# Fitting an antibody to a face of strands and loops

The surface this antibody covers is made largely of strands and their neighbouring loops, with exposed isoleucines, a proline and a methionine among polar side chains. It belongs to a gamma-butyrobetaine hydroxylase-like N-terminal domain-containing protein from Nitrosomonadaceae. Every structure and binding outcome here is computed, not measured.

Target sequence: MQVKTISSNIPNGTLEILWNDGKRQLFTHAFLRTRCQCAHCKSYRLQGKATDVVSPQLRISGIHPAGMYGVQFIFNDGHDRGIYPWTYLRDLAP

Starting antibody Fv: VH: QVQLQQSGPELVKPGASVKISCKASGYNFLLYNLSWVKQRPGEGPEWIGRIVPLINMISSTGKFKDKATLTADKSSNTAYIHLSSLTSEDSAVYFCARTNQHLSLDYWGQGTTLTVSS VL: DIQMTQSPASLSASVGEAVTITCRLSENVGNFLAWYQQKQGKSPQLLVYRASNLAEGVPSRFSGSGSGTQFSLKINSLQPEDFGTYYCQHVPHDRLTFGGGTKLEIK

Predicted starting complex, target first:
Amino acid sequence: MQVKTISSNIPNGTLEILWNDGKRQLFTHAFLRTRCQCAHCKSYRLQGKATDVVSPQLRISGIHPAGMYGVQFIFNDGHDRGIYPWTYLRDLAP
Amino acid sequence: QVQLQQSGPELVKPGASVKISCKASGYNFLLYNLSWVKQRPGEGPEWIGRIVPLINMISSTGKFKDKATLTADKSSNTAYIHLSSLTSEDSAVYFCARTNQHLSLDYWGQGTTLTVSS
Amino acid sequence: DIQMTQSPASLSASVGEAVTITCRLSENVGNFLAWYQQKQGKSPQLLVYRASNLAEGVPSRFSGSGSGTQFSLKINSLQPEDFGTYYCQHVPHDRLTFGGGTKLEIK
């Protein structure tokens, strides 16, 4: 499955993904931040630390392709290591 | 190497519309964002917005929401900005620039001068 | 909107001198700050990205530093080709914003 469009609504803090098969997903920016799979975030969660508390005012500062296989989200808390493969996003549920 | 070639200067009347092109070469057009920047004479640059061609994503400031429409043609590696309802305030040089993963504008087009006059 | 203050607004210096230009922001932006040089009648050119990394082809007399809310661009041993206008740039809330500029003139 391929992404057809991504739309970010900064005032509402939401991000919509429309897939080429018609599937539509809606995430908050804060939710996406809690699902970062970078090495640091994975390690922190494996240590059992509570990290799912994120300000609902958190916003994506930037969106950039990560090769052909995914997307990088850069957040306004300075976190920029999050690469989200398309397969991961496709299976992700809020 | 990386080149962003913009369409030529435009002279238009108030109320008209214009479409400026930016043809990319020397890199994979789908793997970078492309920004548009306005610069009036004697002023600093002002970011209009960006498009991410791979995912058909557009971001722009509220100031330009109803003024500028950003599009891209993946088959021709060309980005466009469509400016509508032109006034003298829209007279400026318009640049396209490639936005990289560091959110910096690392390559710029040569600029397109738009003059709106009666 | 994040406030950006670039200072000084203008600066006169002689070839061979060192100068420092600053960019101050109302919010912490980590290290997502870039510096550009623009010569009259030309497109801006990237000098520094992520606060301190030189862009390809930029001479080593340029250096960037800082983090959070205050950033500096330093030019050691000014050359004739360094005169022009300098802009900082950052990305608050999915918006690219430029500073007001610093015009560097020959003394």
């Amino acid at each position: 499955m391929q992404v057809k469009t991504i739309s970010s609504n900064i005032p509402n803090g939401t991000l919509e993904i429309l897939w080429n098969d018609g599937k539509r997903q809606l995430f908050t920016h804060a939710f996406l931040r809690t699902r970062c799979q970078c090495a640091h975030c994975k390690s922190y969660r494996l240590q059992g630390k509570a990290t799912d508390v994120v300000s609902p005012q958190l916003r994506i500062s930037g969106i950039h392709p990560a090769g052909m296989y995914g997307v990088q989200f850069i957040f306004n808390d300075g976190h920029d290591r999050g690469i989200y493969p398309w397969t991961y996003l496709r299976d992700l549920a809020p | 190497q990386v080149q962003l070639q913009q369409s030529g200067p435009e002279l238009v009347k108030p109320g008209a519309s214009v479409k400026i092109s930016c043809k990319a070469s020397g890199y994979n057009f789908l793997l970078y964002n492309l920004s548009w920047v306005k610069q009036r004479p004697g002023e600093g640059p002002e970011w209009i917005g960006r498009i991410v061609p791979l995912i058909n994503m557009i971001s722009s400031t509220g100031k330009f929401k109803d003024k500028a429409t950003l599009t891209a043609d993946k088959s021709s590696n060309t980005a466009y900005i469509h400016l509508s309802s032109l006034t003298s305030e829209d007279s400026a040089v318009y640049f396209c620039a490639r936005t990289n993963q560091h959110l910096s504008l690392d390559y710029w087009g040569q600029g397109t001068t738009l003059t709106v006059s009666s | 909107d994040i406030q950006m203050t670039q200072s000084p607004a203008s600066l006169s210096a002689s070839v061979g001198e060192a100068v420092t230009i600053t960019c101050r922001l109302s919010e912490n932006v980590g290290n997502f700050l870039a510096w550009y040089q623009q010569k009259q009648g030309k497109s801006p050119q990237l000098l520094v990205y992520r606060a301190s990394n030189l862009a390809e082809g930029v001479p080593s007399r340029f250096s960037g530093s800082g983090s959070g809310t205050q950033f500096s661009l330093k030019i050691n041993s000014l050359q004739p080709e360094d005169f022009g206008t300098y802009y900082c740039q950052h990305v608050p809330h999915d918006r690219l914003t430029f500073g007001g500029g610093t015009k560097l003139e020959i003394k």

Numbering runs sequentially along each chain. Antibody residues are marked heavy or light, and all others belong to the target.

At the start, heavy CDR-H2 lies against V3, I6, I63, P65, M68 and W86, while CDR-H3 meets G62, H64 and I74. The light chain reaches S61, I74 and D80. Each trial mutates the incumbent, the best design so far.

## Heavy N33→K

Is heavy N33→K tolerated without loss of predicted affinity? No, it falls sharply. Heavy N33, in CDR-H1, hydrogen-bonds to the backbone of I63, whereas the lysine variant has no reliable docked position. A long, charged side chain probably cannot stand in for a short amide so close to the target.

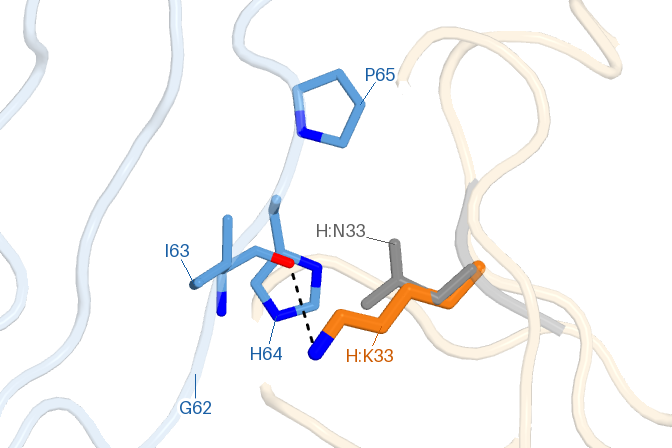
Heavy N33→K beside G62, I63, H64 and P65, with the old side chain gray, the new one orange and the target blue. The close-ups each come from a single predicted structure, whose polar contacts are dashed; the discussion ignores those that don't recur across predictions.

## Heavy L30→F

Before heavy L30→F goes on an order sheet, is it expected to hurt binding? No, it is essentially neutral. This CDR-H1 leucine only grazes P65, and phenylalanine rests on M68. Heavy N56 gains a hydrogen bond to the K4 backbone, but heavy M57 loses touch with I6. The changes may cancel, and the incumbent stays.

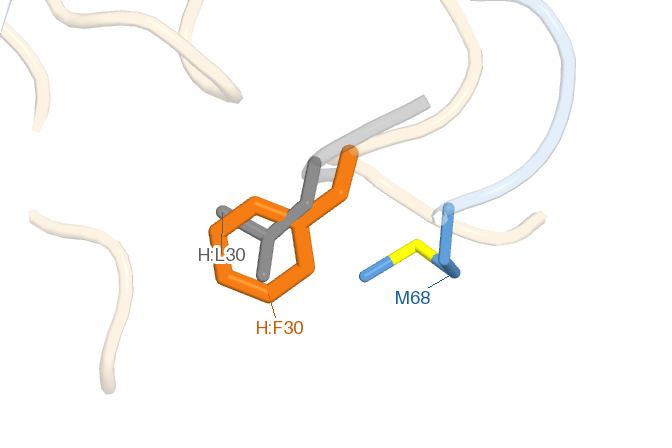
Heavy L30→F beside M68.

## Light D94→L

Does light D94→L leave predicted affinity intact? It actually raises it. The CDR-L3 aspartate offers a backbone-to-backbone hydrogen bond with S61, while leucine nestles against I10, I60, S61, G62 and I63. With three isoleucines nearby, a hydrophobic side chain plausibly fits better than a charge that is costly to bury.

Light F32 also reaches G78, and heavy N56 bonds to the K4 backbone. This design becomes the incumbent.

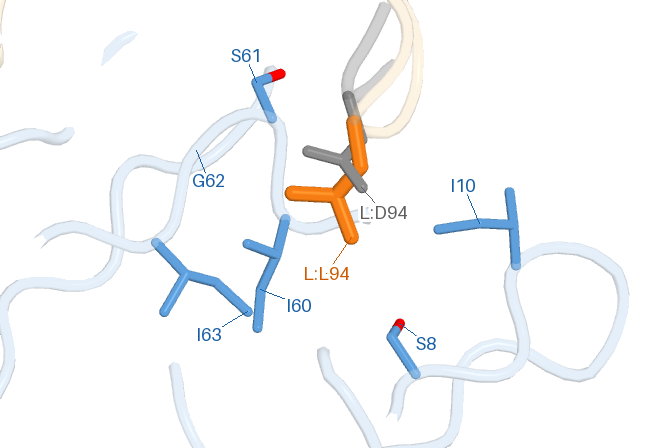
Light D94→L among S8, I10, I60, S61, G62 and I63.

## Heavy L103→K

Is heavy L103→K favourable or unfavourable for predicted binding? Strongly unfavourable. The incumbent's CDR-H3 leucine sits against S61 and I74, and with lysine the complex cannot be modelled with confidence. Pressing a charge onto I74 is a likely cause.

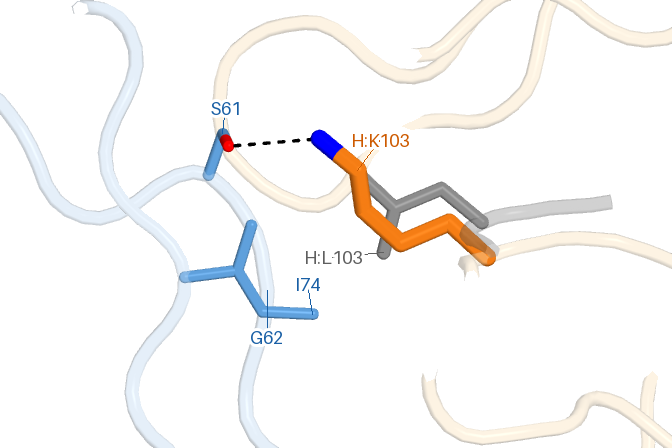
Heavy L103→K near S61, G62 and I74.

## Heavy L54→S and heavy L103→M

Are heavy L54→S and L103→M tolerated together? No, much of the predicted affinity is lost. Heavy L54 in CDR-H2 covers P65 and M68, heavy L103 covers S61 and I74, and the double mutant finds no convincing binding mode. Serine gives up hydrophobic surface and methionine adds flexibility, but this trial cannot separate their effects.

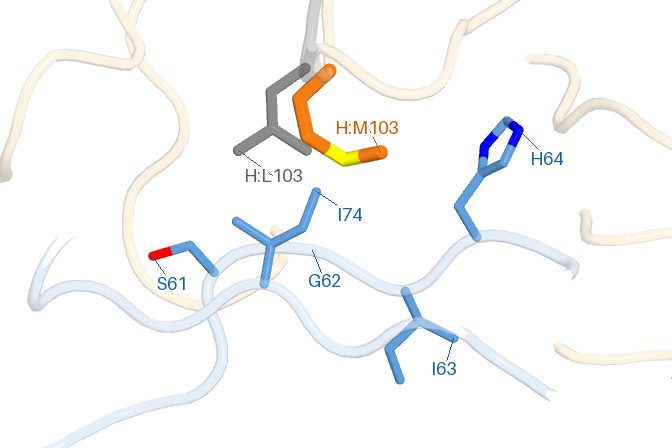
Heavy L103→M near S61, G62, I63, H64 and I74.

## Heavy Y32→N and heavy N100→V

Should we expect heavy Y32→N with N100→V to hurt binding? Yes, predicted binding suffers badly. Heavy Y32 in CDR-H1 leans on H64, which heavy N100 in CDR-H3 just brushes. With both replaced, the antibody's placement is uncertain. Losing the aromatic ring could matter, as could putting a branched valine in the loop.

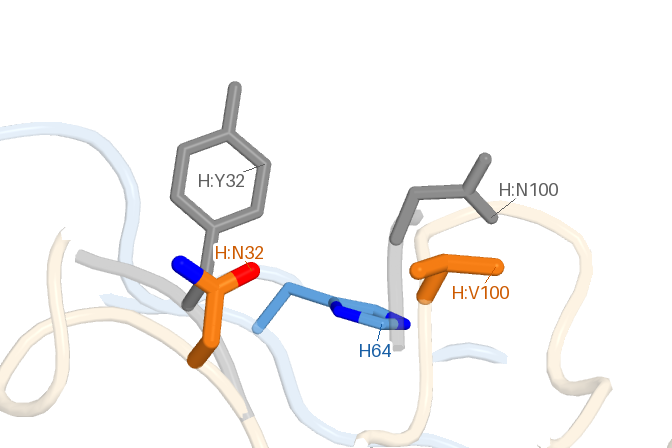
Heavy Y32→N and N100→V around H64.

## Heavy L54→W

Does modelled affinity survive heavy L54→W? No, it drops steeply. Leucine's fit against P65 and M68 gives way to a complex with no dependable geometry. Tryptophan is hydrophobic too, so size or shape is the likelier problem. Together with the serine double mutant, this suggests a preference for a medium-sized nonpolar side chain.

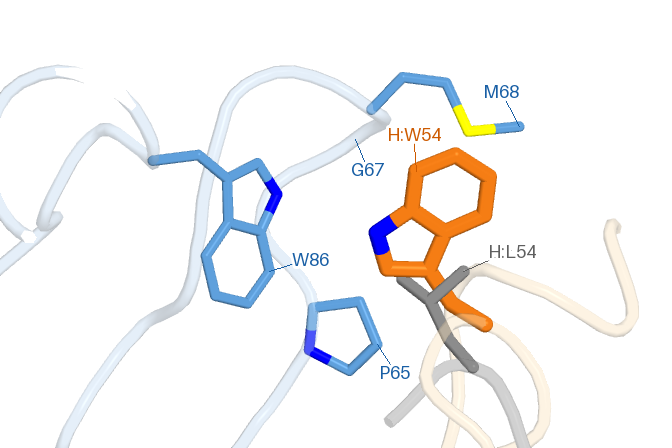
Heavy L54→W near P65, G67, M68 and W86.

## Heavy M57→F

Is heavy M57→F a favourable change in the predictions? Yes, it improves binding. Methionine in CDR-H2 contacts I6 and I63, and phenylalanine keeps both while adding S7. A rigid ring may cover the two isoleucines better than a flexible chain. Next door, heavy N56 switches its hydrogen bond from the K4 backbone to T5. The mutation joins light L94 in the incumbent.

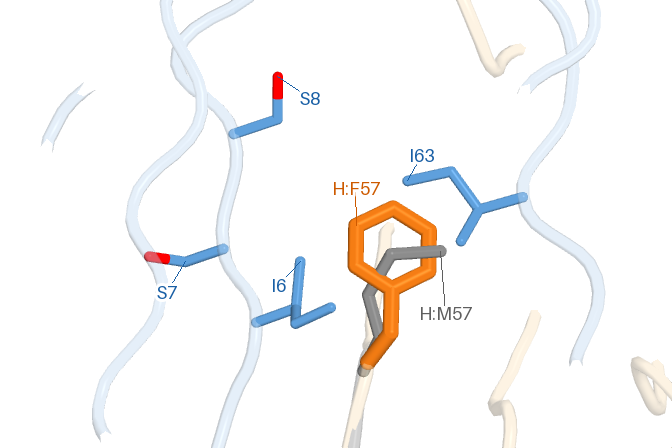
Heavy M57→F beside I6, S7, S8 and I63.

## Heavy R50→A

Is heavy R50→A tolerated? No, predicted affinity falls a long way. This CDR-H2 arginine makes only glancing contact with S61, and alanine makes no lasting contact, which hardly explains the loss.

Elsewhere, heavy I55 loses its backbone hydrogen bond with I6 and heavy N56 loses its bond to T5, although heavy Q101 gains a backbone bond to H64. The arginine may help hold CDR-H2 in position.

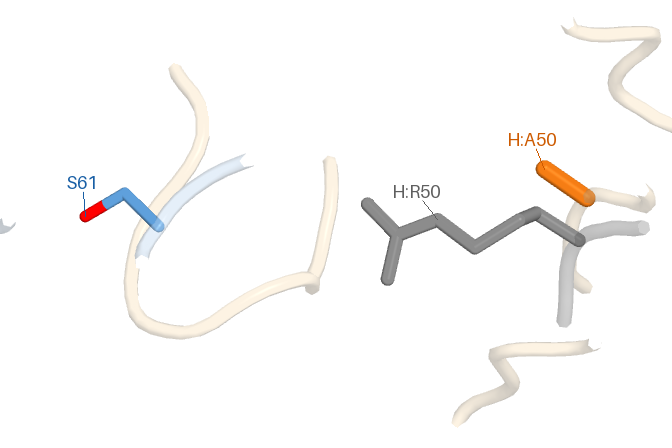
Heavy R50→A near S61.

## Heavy N56→Q

Would ordering heavy N56→Q cost any predicted binding? Yes, binding suffers. Asparagine hydrogen-bonds to T5, while glutamine merely skims K4, T5 and I6. Both carry an amide, so the extra methylene probably puts it out of register with its partner.

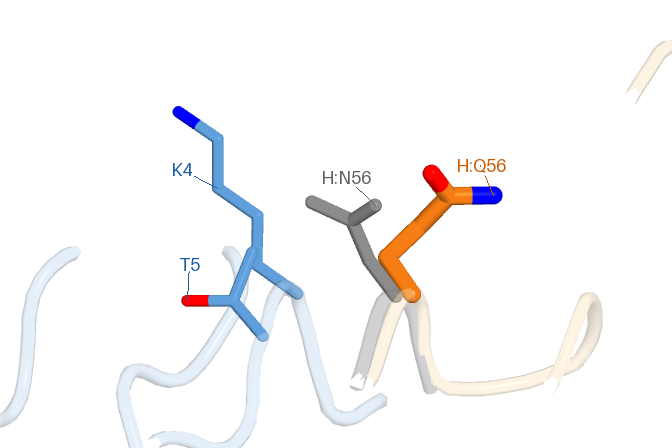
Heavy N56→Q beside K4 and T5.

## Light P92→Y and light H93→N

Do light P92→Y and H93→N leave computed affinity intact? Better than that, it increases. In CDR-L3, the proline has no consistent target contact, whereas tyrosine lies against N76. Asparagine keeps the histidine's packing on I10 and R59, and adds a hydrogen bond to N76 and a backbone hydrogen bond to S61. Heavy F57 lets go of S7.

The pair seems to suit this more polar patch, though neither mutation can take the credit alone. Both enter the incumbent.

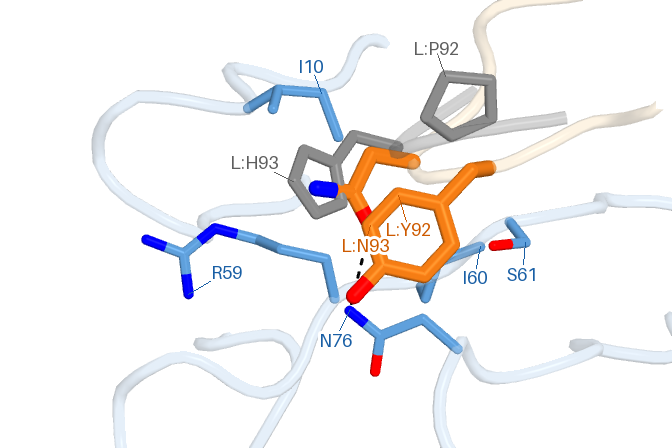
Light P92→Y and H93→N with I10, R59, I60, S61 and N76.

## Heavy L103→I

Is heavy L103→I favourable or unfavourable for modelled binding? Neither, it looks neutral. Isoleucine keeps leucine's contact with I74 but drops S61, which light V91 picks up. Heavy F57 regains S7, and heavy L31 loses P65. A branched hydrophobic side chain on I74 appears to be enough, and the incumbent keeps leucine.

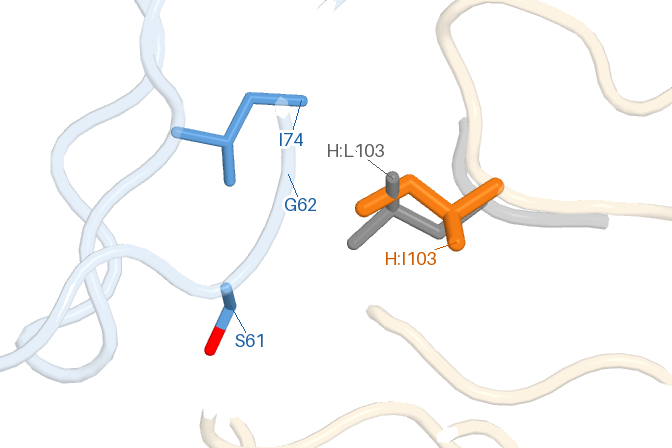
Heavy L103→I near S61, G62 and I74.

## Light V91→I

Is light V91→I tolerated? Yes, with predicted affinity about unchanged. Both side chains at this CDR-L3 position sit at the fringe of S61. The extra carbon finds nothing new to touch, and valine stays.

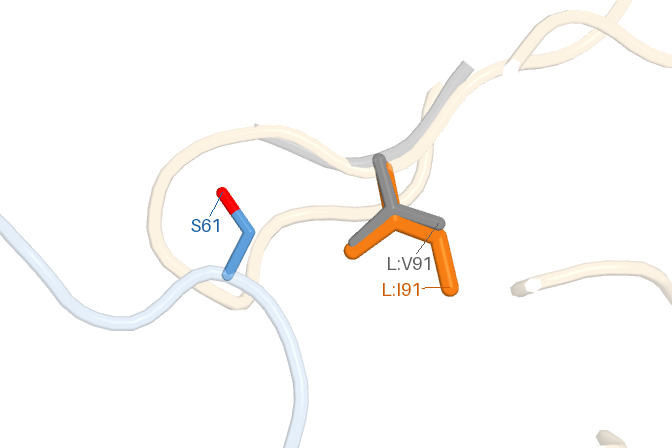
Light V91→I near S61.

## Heavy N33→P and heavy F57→L

Are heavy N33→P and F57→L expected to hurt binding? Yes, they weaken it in the prediction. Proline rests on H64 but cannot donate asparagine's hydrogen bond to the I63 backbone. Leucine retains the ring's contacts with I6 and I63 and adds S7. Heavy L31 gains M68 and heavy L103 gains G62, while heavy N56 loses its bond to T5.

The added packing may not repay the lost hydrogen bonds, but the blame cannot be pinned on either mutation.

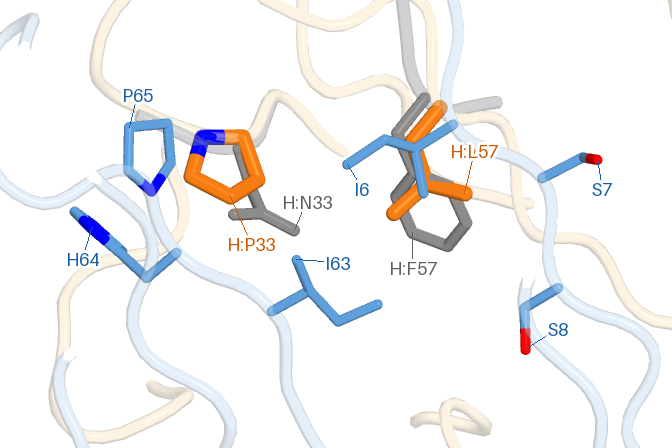
Heavy N33→P and F57→L with I6, S7, S8, I63, H64 and P65.

## Light N28→Q

Does light N28→Q leave predicted affinity intact? Yes, it is about the same. The CDR-L1 asparagine only just reaches N76, and glutamine has no persistent target contact. Light Y92 gains a hydrogen bond to N76 without a clear benefit, so the incumbent stands.

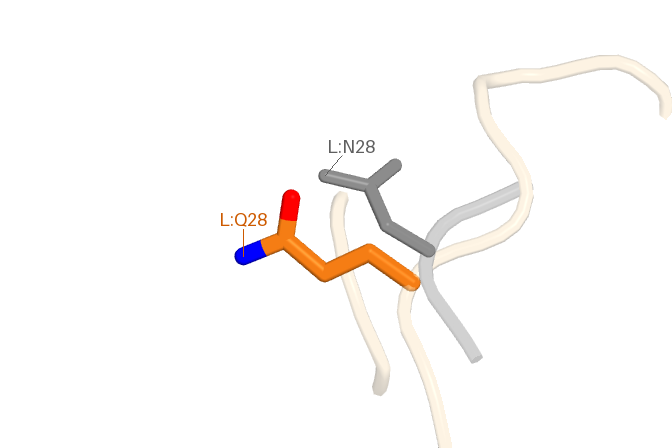
Light N28→Q, with no target residue close enough to draw.

## What this target wants

The best design carries light D94→L, heavy M57→F, light P92→Y and light H93→N. It is predicted to bind far better than the start, through a confidently modelled interface.

Final antibody Fv: VH: QVQLQQSGPELVKPGASVKISCKASGYNFLLYNLSWVKQRPGEGPEWIGRIVPLINFISSTGKFKDKATLTADKSSNTAYIHLSSLTSEDSAVYFCARTNQHLSLDYWGQGTTLTVSS VL: DIQMTQSPASLSASVGEAVTITCRLSENVGNFLAWYQQKQGKSPQLLVYRASNLAEGVPSRFSGSGSGTQFSLKINSLQPEDFGTYYCQHVYNLRLTFGGGTKLEIK

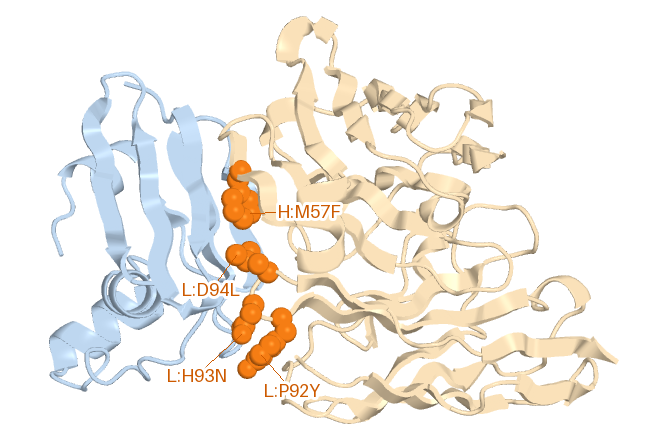
The final complex, with the target pale blue, the antibody pale orange and the side chains that differ from the start as orange spheres.

The predictions favour hydrophobic side chains sized to each patch: leucine at light 94 against I10, I60 and I63, phenylalanine at heavy 57 over I6 and I63, leucine at heavy 54 on P65 and M68, and leucine or isoleucine at heavy 103 on I74.

They also favour short amides that meet their partners, with heavy N33 bonding to the I63 backbone and heavy N56 to T5. Light Y92 and N93 do well as a pair around N76. Heavy R50 is worth keeping despite its slight contact, as are heavy Y32 and N100, tested only together. Heavy I55 on V3, I6 and W86, and the salt bridge from light R50 to D80, remain in the interface but are untested.

The predictions argue against lysine at heavy 33 or 103, tryptophan at heavy 54 and a longer amide at heavy 56. At the margins, heavy 30, light 28 and light 91 accept the substitutions tried but show no clear gain from them.